# Nanobody design against Saitoella complicata L-dopachrome isomerase

The target is L-dopachrome isomerase from Saitoella complicata.

Target sequence: MPVVDLTVNFRISESAHLGRDLIKDLHAFSVETLKKPSKYMCVKINEHALMAFDGTFDPAFNLHITCLGVDVQQNKEIIAAYTKFLSEKFGLPGDRGYVRVVDPGRENIGPGFEEDARRYRHRECENQDTRNIM

Starting nanobody, numbered sequentially along the chain: QVQLQESGGGVVGPGGSLRLACAFSGRTSSLNTAAWFRQTPGEERDFVAAIVLRSGNTSYGDFVEGRFTITRDNAKNTVNLQMNFLKPEDTADYYCAAGRVGFSKENADYWGQGTQVTVSS

All structures and binding changes here are computed rather than measured, and each outcome reflects how a structure prediction rates that mutant's interface.

## 1. Phe103Glu

Phe103Glu, in the nanobody's CDR3, scores far below the starting design, which is the running best. The original ring rests against target Leu22 and Phe90, while its backbone hydrogen bonds to the backbone of target Ile12. With glutamate, the model finds no reliable binding arrangement. A charged side chain probably cannot make up for the water it would shed among these hydrophobic residues.

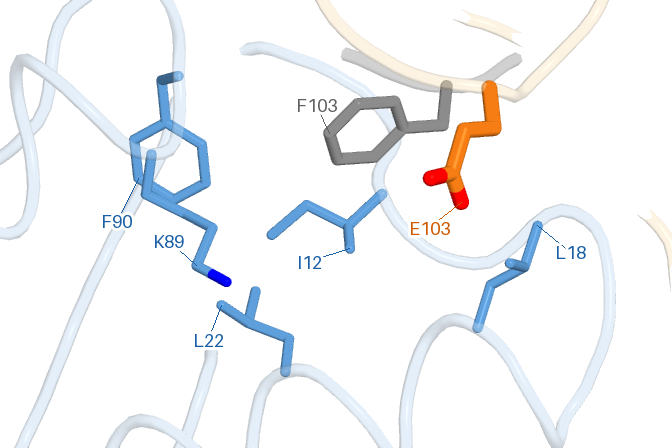
Phe103Glu near target Ile12, Leu18, Leu22, Lys89 and Phe90, with the old side chain gray, the new one orange and target residues blue. Each close-up shows one of several predicted models, with close polar atoms joined by dashes; the description keeps to bonds found in a majority of the models.

## 2. Ser55Asn

The CDR2 mutant Ser55Asn is predicted to bind much more weakly than the running best. Serine lies against target Glu88, near the end of a helix, and hydrogen bonds to its backbone. Asparagine is also polar, but the mutant's placement becomes uncertain. The site may need the short reach of a hydroxyl.

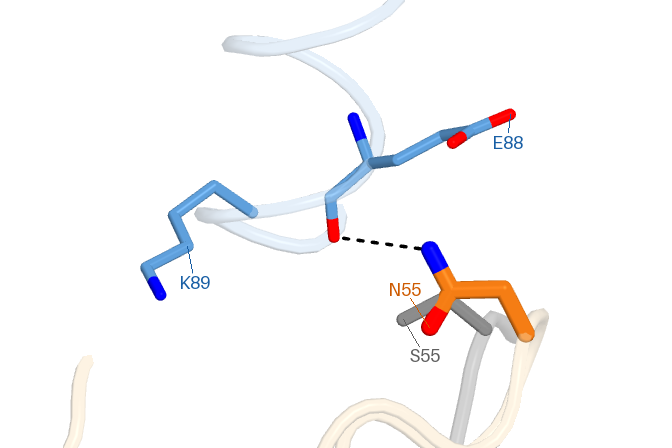
Ser55Asn with target Glu88 and Lys89.

## 3. Ser59Gly

With Ser59Gly in CDR2, the design scores below the running best. Serine touches Leu18 on a target helix, and the glycine mutant cannot be positioned with confidence. Removing the side chain presumably leaves that leucine less covered and may loosen the nanobody's backbone.

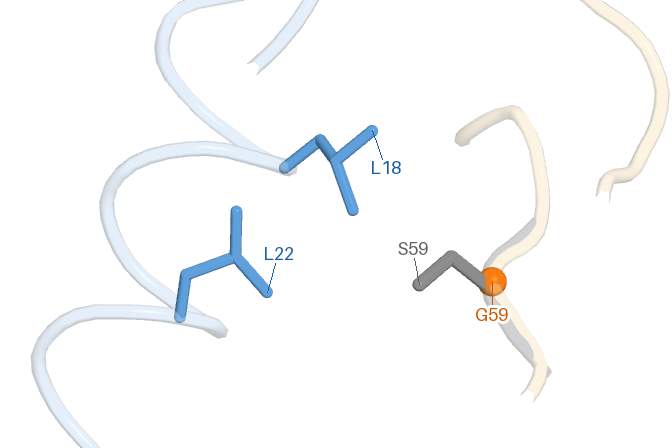
Ser59Gly, overlaid on the earlier design's pose, with target Leu18 and Leu22.

## 4. Val52Ala

Val52Ala, also in CDR2, scores well below the running best. The branched valine meets the ring of target Phe90, whereas the alanine mutant yields no dependable complex. The smaller side chain likely leaves a gap in the nonpolar packing.

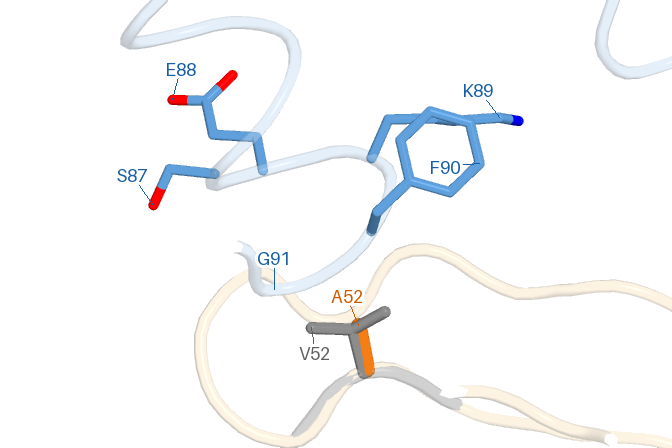
Val52Ala, overlaid on the earlier design's pose, with target Ser87, Glu88, Lys89, Phe90 and Gly91.

## 5. Glu106Arg

Reversing a CDR3 charge with Glu106Arg gives a mutant predicted to bind more weakly than the running best. Glutamate forms a salt bridge with Arg11 in a target loop. The mutant's pose is uncertain, plausibly because the replacement turns that attraction into repulsion between arginines.

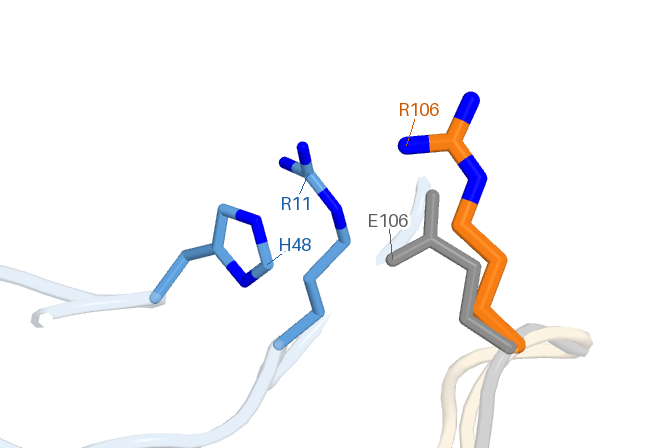
Glu106Arg with target Arg11 and His48.

## 6. Asn32Tyr

The CDR1 replacement Asn32Tyr scores far below the running best. Asparagine only grazes target Gly91, so there is little direct contact to lose, yet the mutant has no trustworthy pose. The bulky ring may crowd the target or disturb the nanobody's neighbouring loops.

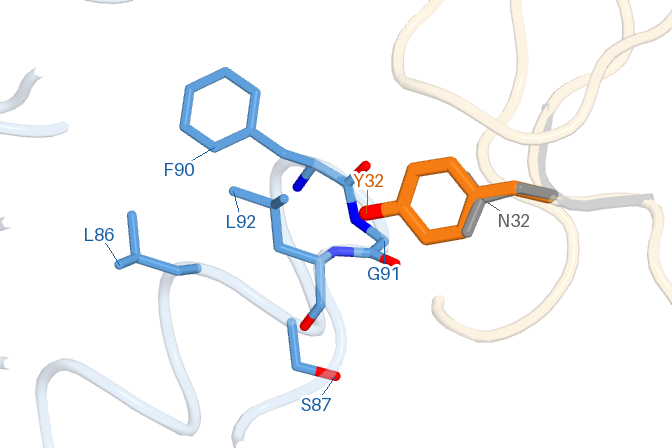
Asn32Tyr, overlaid on the earlier design's pose, with target Leu86, Ser87, Phe90, Gly91 and Leu92.

## 7. Arg100Leu

Arg100Leu in CDR3 is expected to bind far more weakly than the running best. Arginine lies against Pro59 in a target loop. Leucine could in principle pack on proline too, but the model no longer settles on a complex. That contact alone does not explain the drop, so the position may need a long, positively charged side chain.

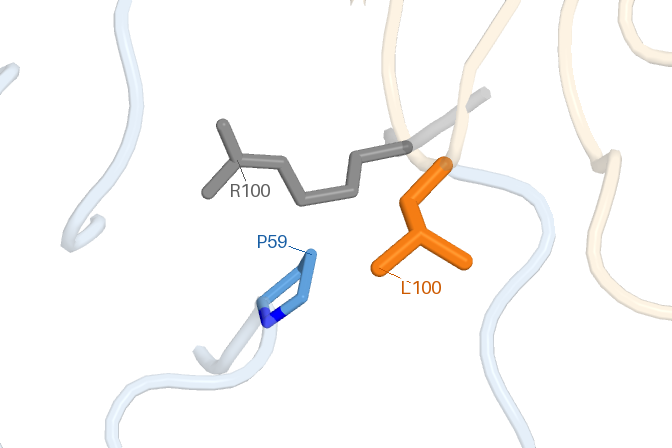
Arg100Leu with target Pro59.

## 8. Phe103Val

Phe103Val scores below the running best, though by less than glutamate does at this CDR3 position. Phenylalanine's contacts with target Leu22 and Phe90 give way to an uncertain pose. Valine keeps the hydrophobic character but is probably too short to fill the space the ring occupies.

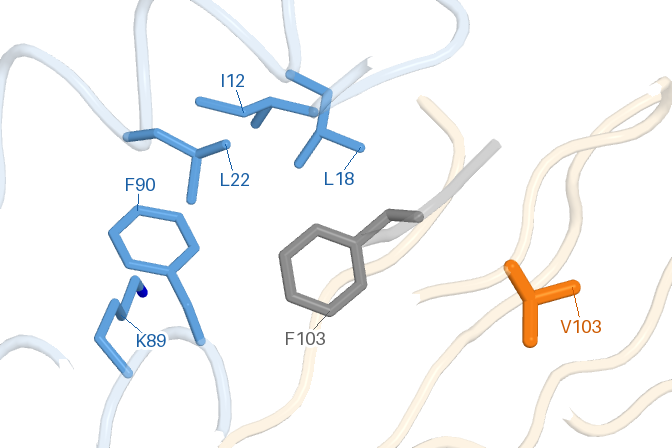
Phe103Val, overlaid on the earlier design's pose, with target Ile12, Leu18, Leu22, Lys89 and Phe90.

## 9. Lys105Gln

The CDR3 mutant Lys105Gln is predicted to bind more tightly and becomes the running best. Lysine makes both a salt bridge and a backbone hydrogen bond with target Glu14, and glutamine keeps only the hydrogen bond. Nearby, nanobody Ser104 gains a backbone-to-backbone hydrogen bond with target Ile12, and nanobody Asn57 reaches target Glu88.

There are costs as well. Nanobody Arg100 and Ser104 stop packing against target Pro59 and Glu14, respectively, and nanobody Glu106 approaches the like-charged Glu14. The gain may come from better backbone pairing between CDR3 and the target loop, which would outweigh the lost salt bridge.

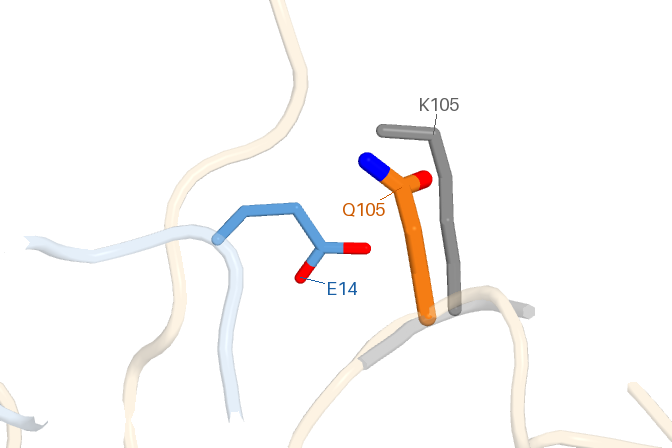
Lys105Gln with target Glu14.

## 10. Asn57Glu

Adding Asn57Glu in CDR2 leaves the design far below the running best in score. Asparagine sits against target Glu88 and Lys89, and with glutamate the complex is no longer well defined. Although an acid might pair with the lysine, it would also lie beside Glu88, and that repulsion may dominate.

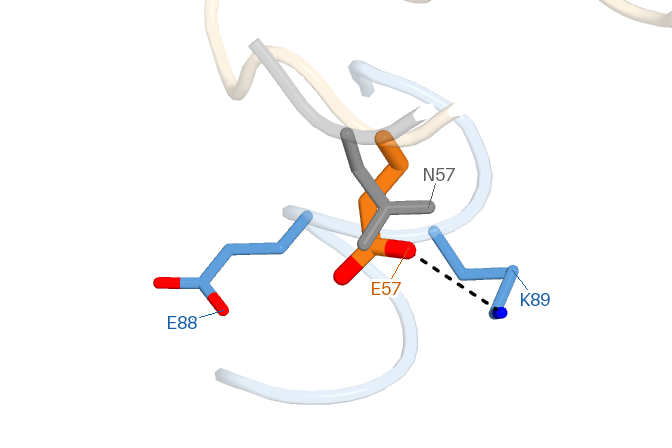
Asn57Glu with target Glu88 and Lys89.

## 11. Phe103His

Phe103His is predicted to bind much more weakly than the running best. In that design, the CDR3 phenylalanine nestles among target Ile12, Leu18, Leu22 and Phe90 and keeps its backbone bond to Ile12. Histidine gives no reliable pose. Its ring is smaller and more polar, which suggests that aromatic character alone does not satisfy this pocket.

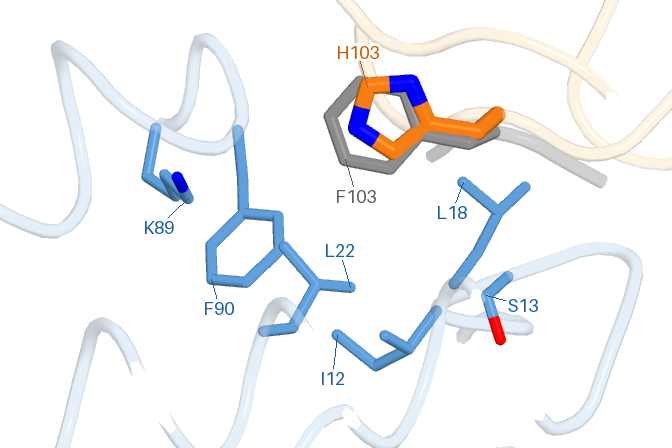
Phe103His with target Ile12, Ser13, Leu18, Leu22, Lys89 and Phe90.

## 12. Ser59Trp

Ser59Trp scores above the running best and is carried forward alongside Lys105Gln. Where the CDR2 serine only brushes target Leu18, tryptophan spreads across Leu18, Asp21, Leu22, Asp25 and Lys89, and hydrogen bonds to the Lys89 backbone. Its broad ring system seems well suited to spanning these two helices, offering both a nonpolar face and a hydrogen bond donor. This fits the earlier loss with glycine.

Elsewhere, nanobody Arg100 gains a salt bridge with target Asp58, and framework Phe47 touches target Ser15. Nanobody Phe103 loses contact with target Leu22, as does nanobody Asn57 with target Glu88.

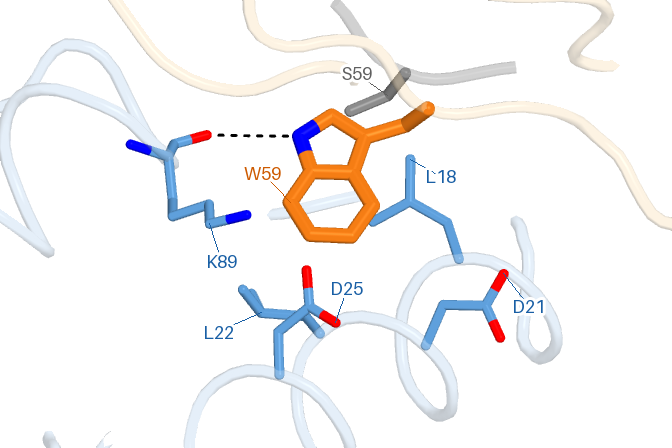
Ser59Trp with target Leu18, Asp21, Leu22, Asp25 and Lys89.

## 13. Asn57Tyr

Asn57Tyr is predicted to bind more tightly than the running best, so it joins the replacements already kept. Both the old and new CDR2 side chains lie against target Lys89. Tyrosine may cover the lysine's aliphatic stem better, without bringing a negative charge near target Glu88.

Around it, nanobody Val52, Trp59 and Phe103 gain contacts with target Gly91, Phe90 and Ile12, respectively. Nanobody Phe47 leaves target Ser15, Ser104 loses its hydrogen bond to target Glu14, and Glu106 loses its salt bridge to target Arg11. The benefit may therefore lie in the overall packing as much as in tyrosine's own contact.

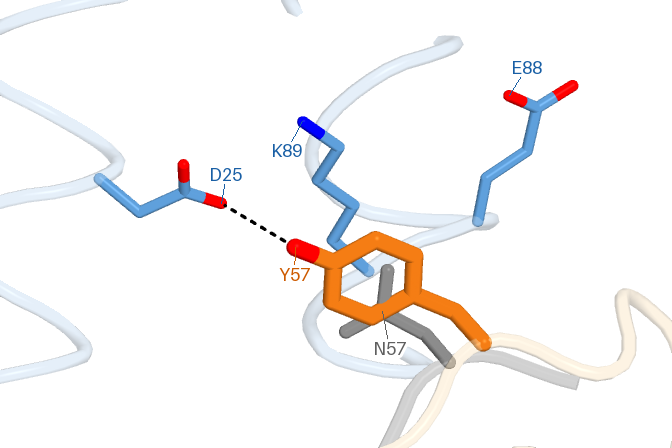
Asn57Tyr with target Asp25, Glu88 and Lys89.

## 14. Phe103Trp

Enlarging the CDR3 ring with Phe103Trp produces a mutant that scores far below the running best. Tryptophan retains the backbone bond to target Ile12 and the packing against Ile12 and Phe90, but loses Leu18. Nanobody Trp59 also stops packing against target Asp25 and Lys89, and nanobody Ser104 loses a hydrogen bond to the target Arg11 backbone.

New hydrogen bonds, from nanobody Tyr57 to target Lys89 and from Ser104 to target Glu14, do not compensate, nor does Val52 meeting target Phe90. The larger ring probably unsettles the neighbouring packing. Together with glutamate, valine and histidine, it points to a pocket that selects for both size and hydrophobicity.

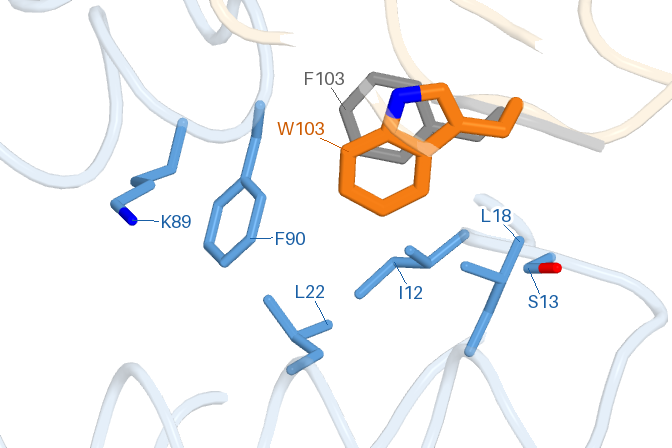
Phe103Trp with target Ile12, Ser13, Leu18, Leu22, Lys89 and Phe90.

## 15. Ser55Asp

For Ser55Asp, the prediction is much weaker binding than the running best. The CDR2 serine still touches target Glu88 and bonds to its backbone, while the aspartate mutant cannot be placed reliably. Charge repulsion may contribute, but neutral asparagine also scores poorly, so the likelier shared cause is losing the small hydroxyl side chain.

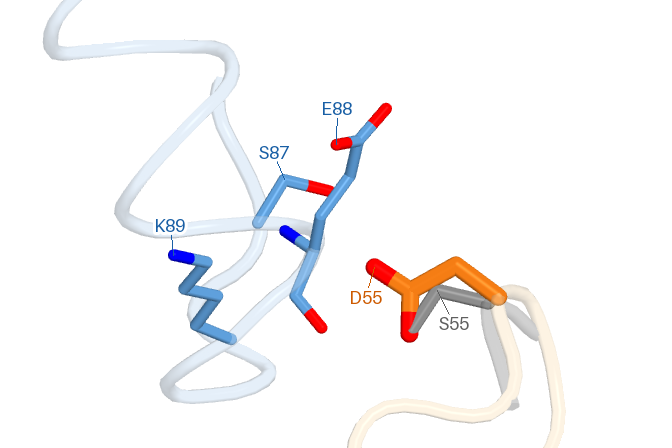
Ser55Asp, overlaid on the earlier design's pose, with target Ser87, Glu88 and Lys89.

## 16. Tyr57Asp

Tyr57Asp scores well below the running best. In place of the CDR2 tyrosine's packing on target Lys89, aspartate forms a salt bridge with that lysine and touches both it and Glu88. Nanobody Glu106 meanwhile loses a backbone hydrogen bond to target Glu14. As with glutamate here, an acid beside target Glu88 seems costly, and the new ion pair apparently cannot replace the ring.

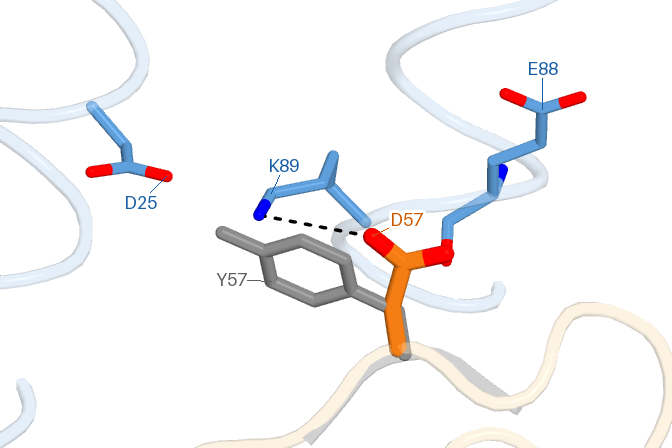
Tyr57Asp with target Asp25, Glu88 and Lys89.

## 17. Arg100Lys

The CDR3 replacement Arg100Lys scores about level with the running best, which keeps its arginine. Arginine forms a salt bridge with target Asp58 and lies against Pro59, whereas lysine does neither and only skims target Gly91. Those contacts therefore appear dispensable. Given the large drop with leucine, length or positive charge may matter more than a particular partner.

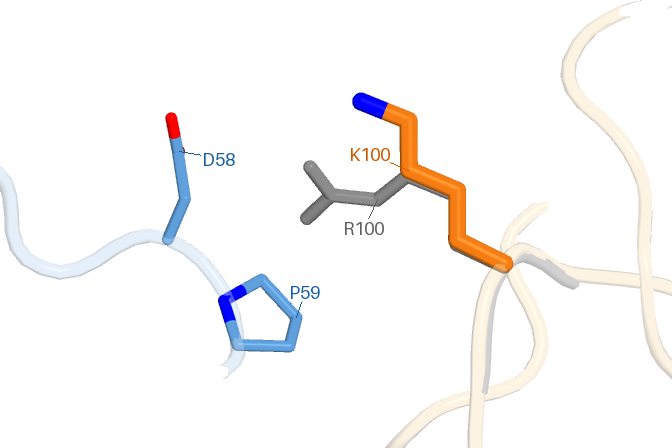
Arg100Lys with target Asp58 and Pro59.

## 18. Gly102Phe

Gly102Phe, in CDR3, is predicted to bind far more weakly than the running best. Glycine lightly touches target Phe10, Arg11 and Ile12, and the added ring finds no consistent partner. Nanobody Glu106 regains its salt bridge with target Arg11, but Val52 leaves target Gly91, and Trp59 loses both target Asp25 and its bond to the Lys89 backbone. Glycine probably permits a close approach or a loop shape that phenylalanine cannot match.

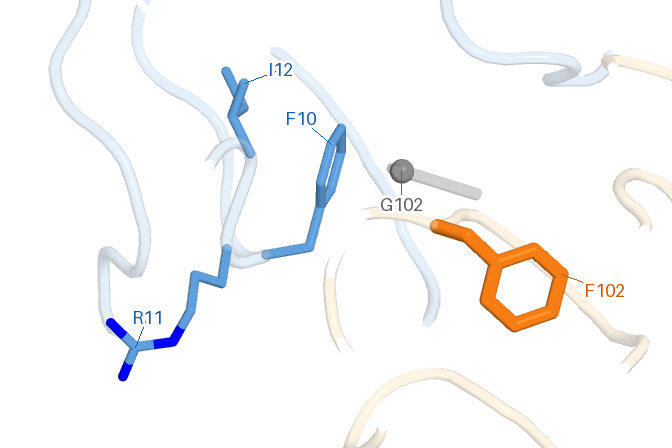
Gly102Phe with target Phe10, Arg11 and Ile12.

## The resulting design

The best design overall is Asn57Tyr/Ser59Trp/Lys105Gln. It scores far above the starting nanobody, and its interface is predicted with confidence.

Final sequence: QVQLQESGGGVVGPGGSLRLACAFSGRTSSLNTAAWFRQTPGEERDFVAAIVLRSGYTWYGDFVEGRFTITRDNAKNTVNLQMNFLKPEDTADYYCAAGRVGFSQENADYWGQGTQVTVSS

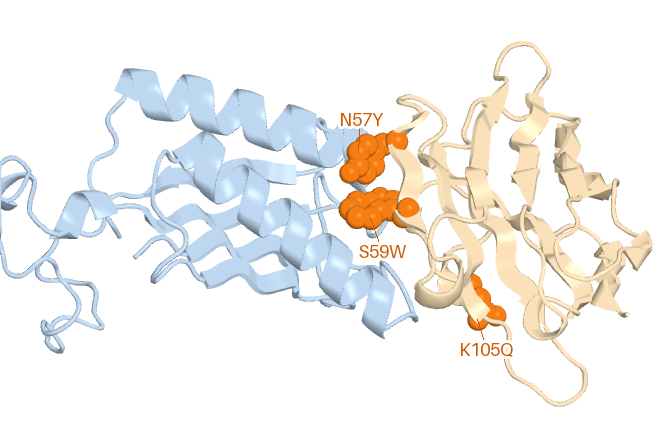
The whole final complex, with the target pale blue, the nanobody pale orange and the side chains that differ from the start as orange spheres.

## What this target wants from a binder

The predictions favor hydrophobic packing around target Ile12, Leu18, Leu22 and Phe90. Nanobody position 103 does best with phenylalanine, ahead of every smaller, larger or more polar residue tried. Position 59 favors tryptophan spanning the helices, position 57 favors an uncharged tyrosine against target Lys89, and position 52 prefers valine to alanine.

Hydrogen bonds involving the backbone frame this patch. Nanobody residues 103 to 107 follow the target loop from Arg11 to Glu14, with glutamine preferred to lysine at 105. Nanobody Ser55 and Asn32 bond to the backbone of target Glu88 and Gly91, respectively. Position 100 accepts arginine or lysine but scores poorly with leucine.

The predictions argue against bulky rings at nanobody positions 32 and 102, acids at 55 and 57, even a neutral amide at 55, and arginine at 106. Salt bridges alone are a poor guide here, since designs improve while losing them and fall while gaining them. The modelled interface favors well-fitted side chains and preserved backbone hydrogen bonds.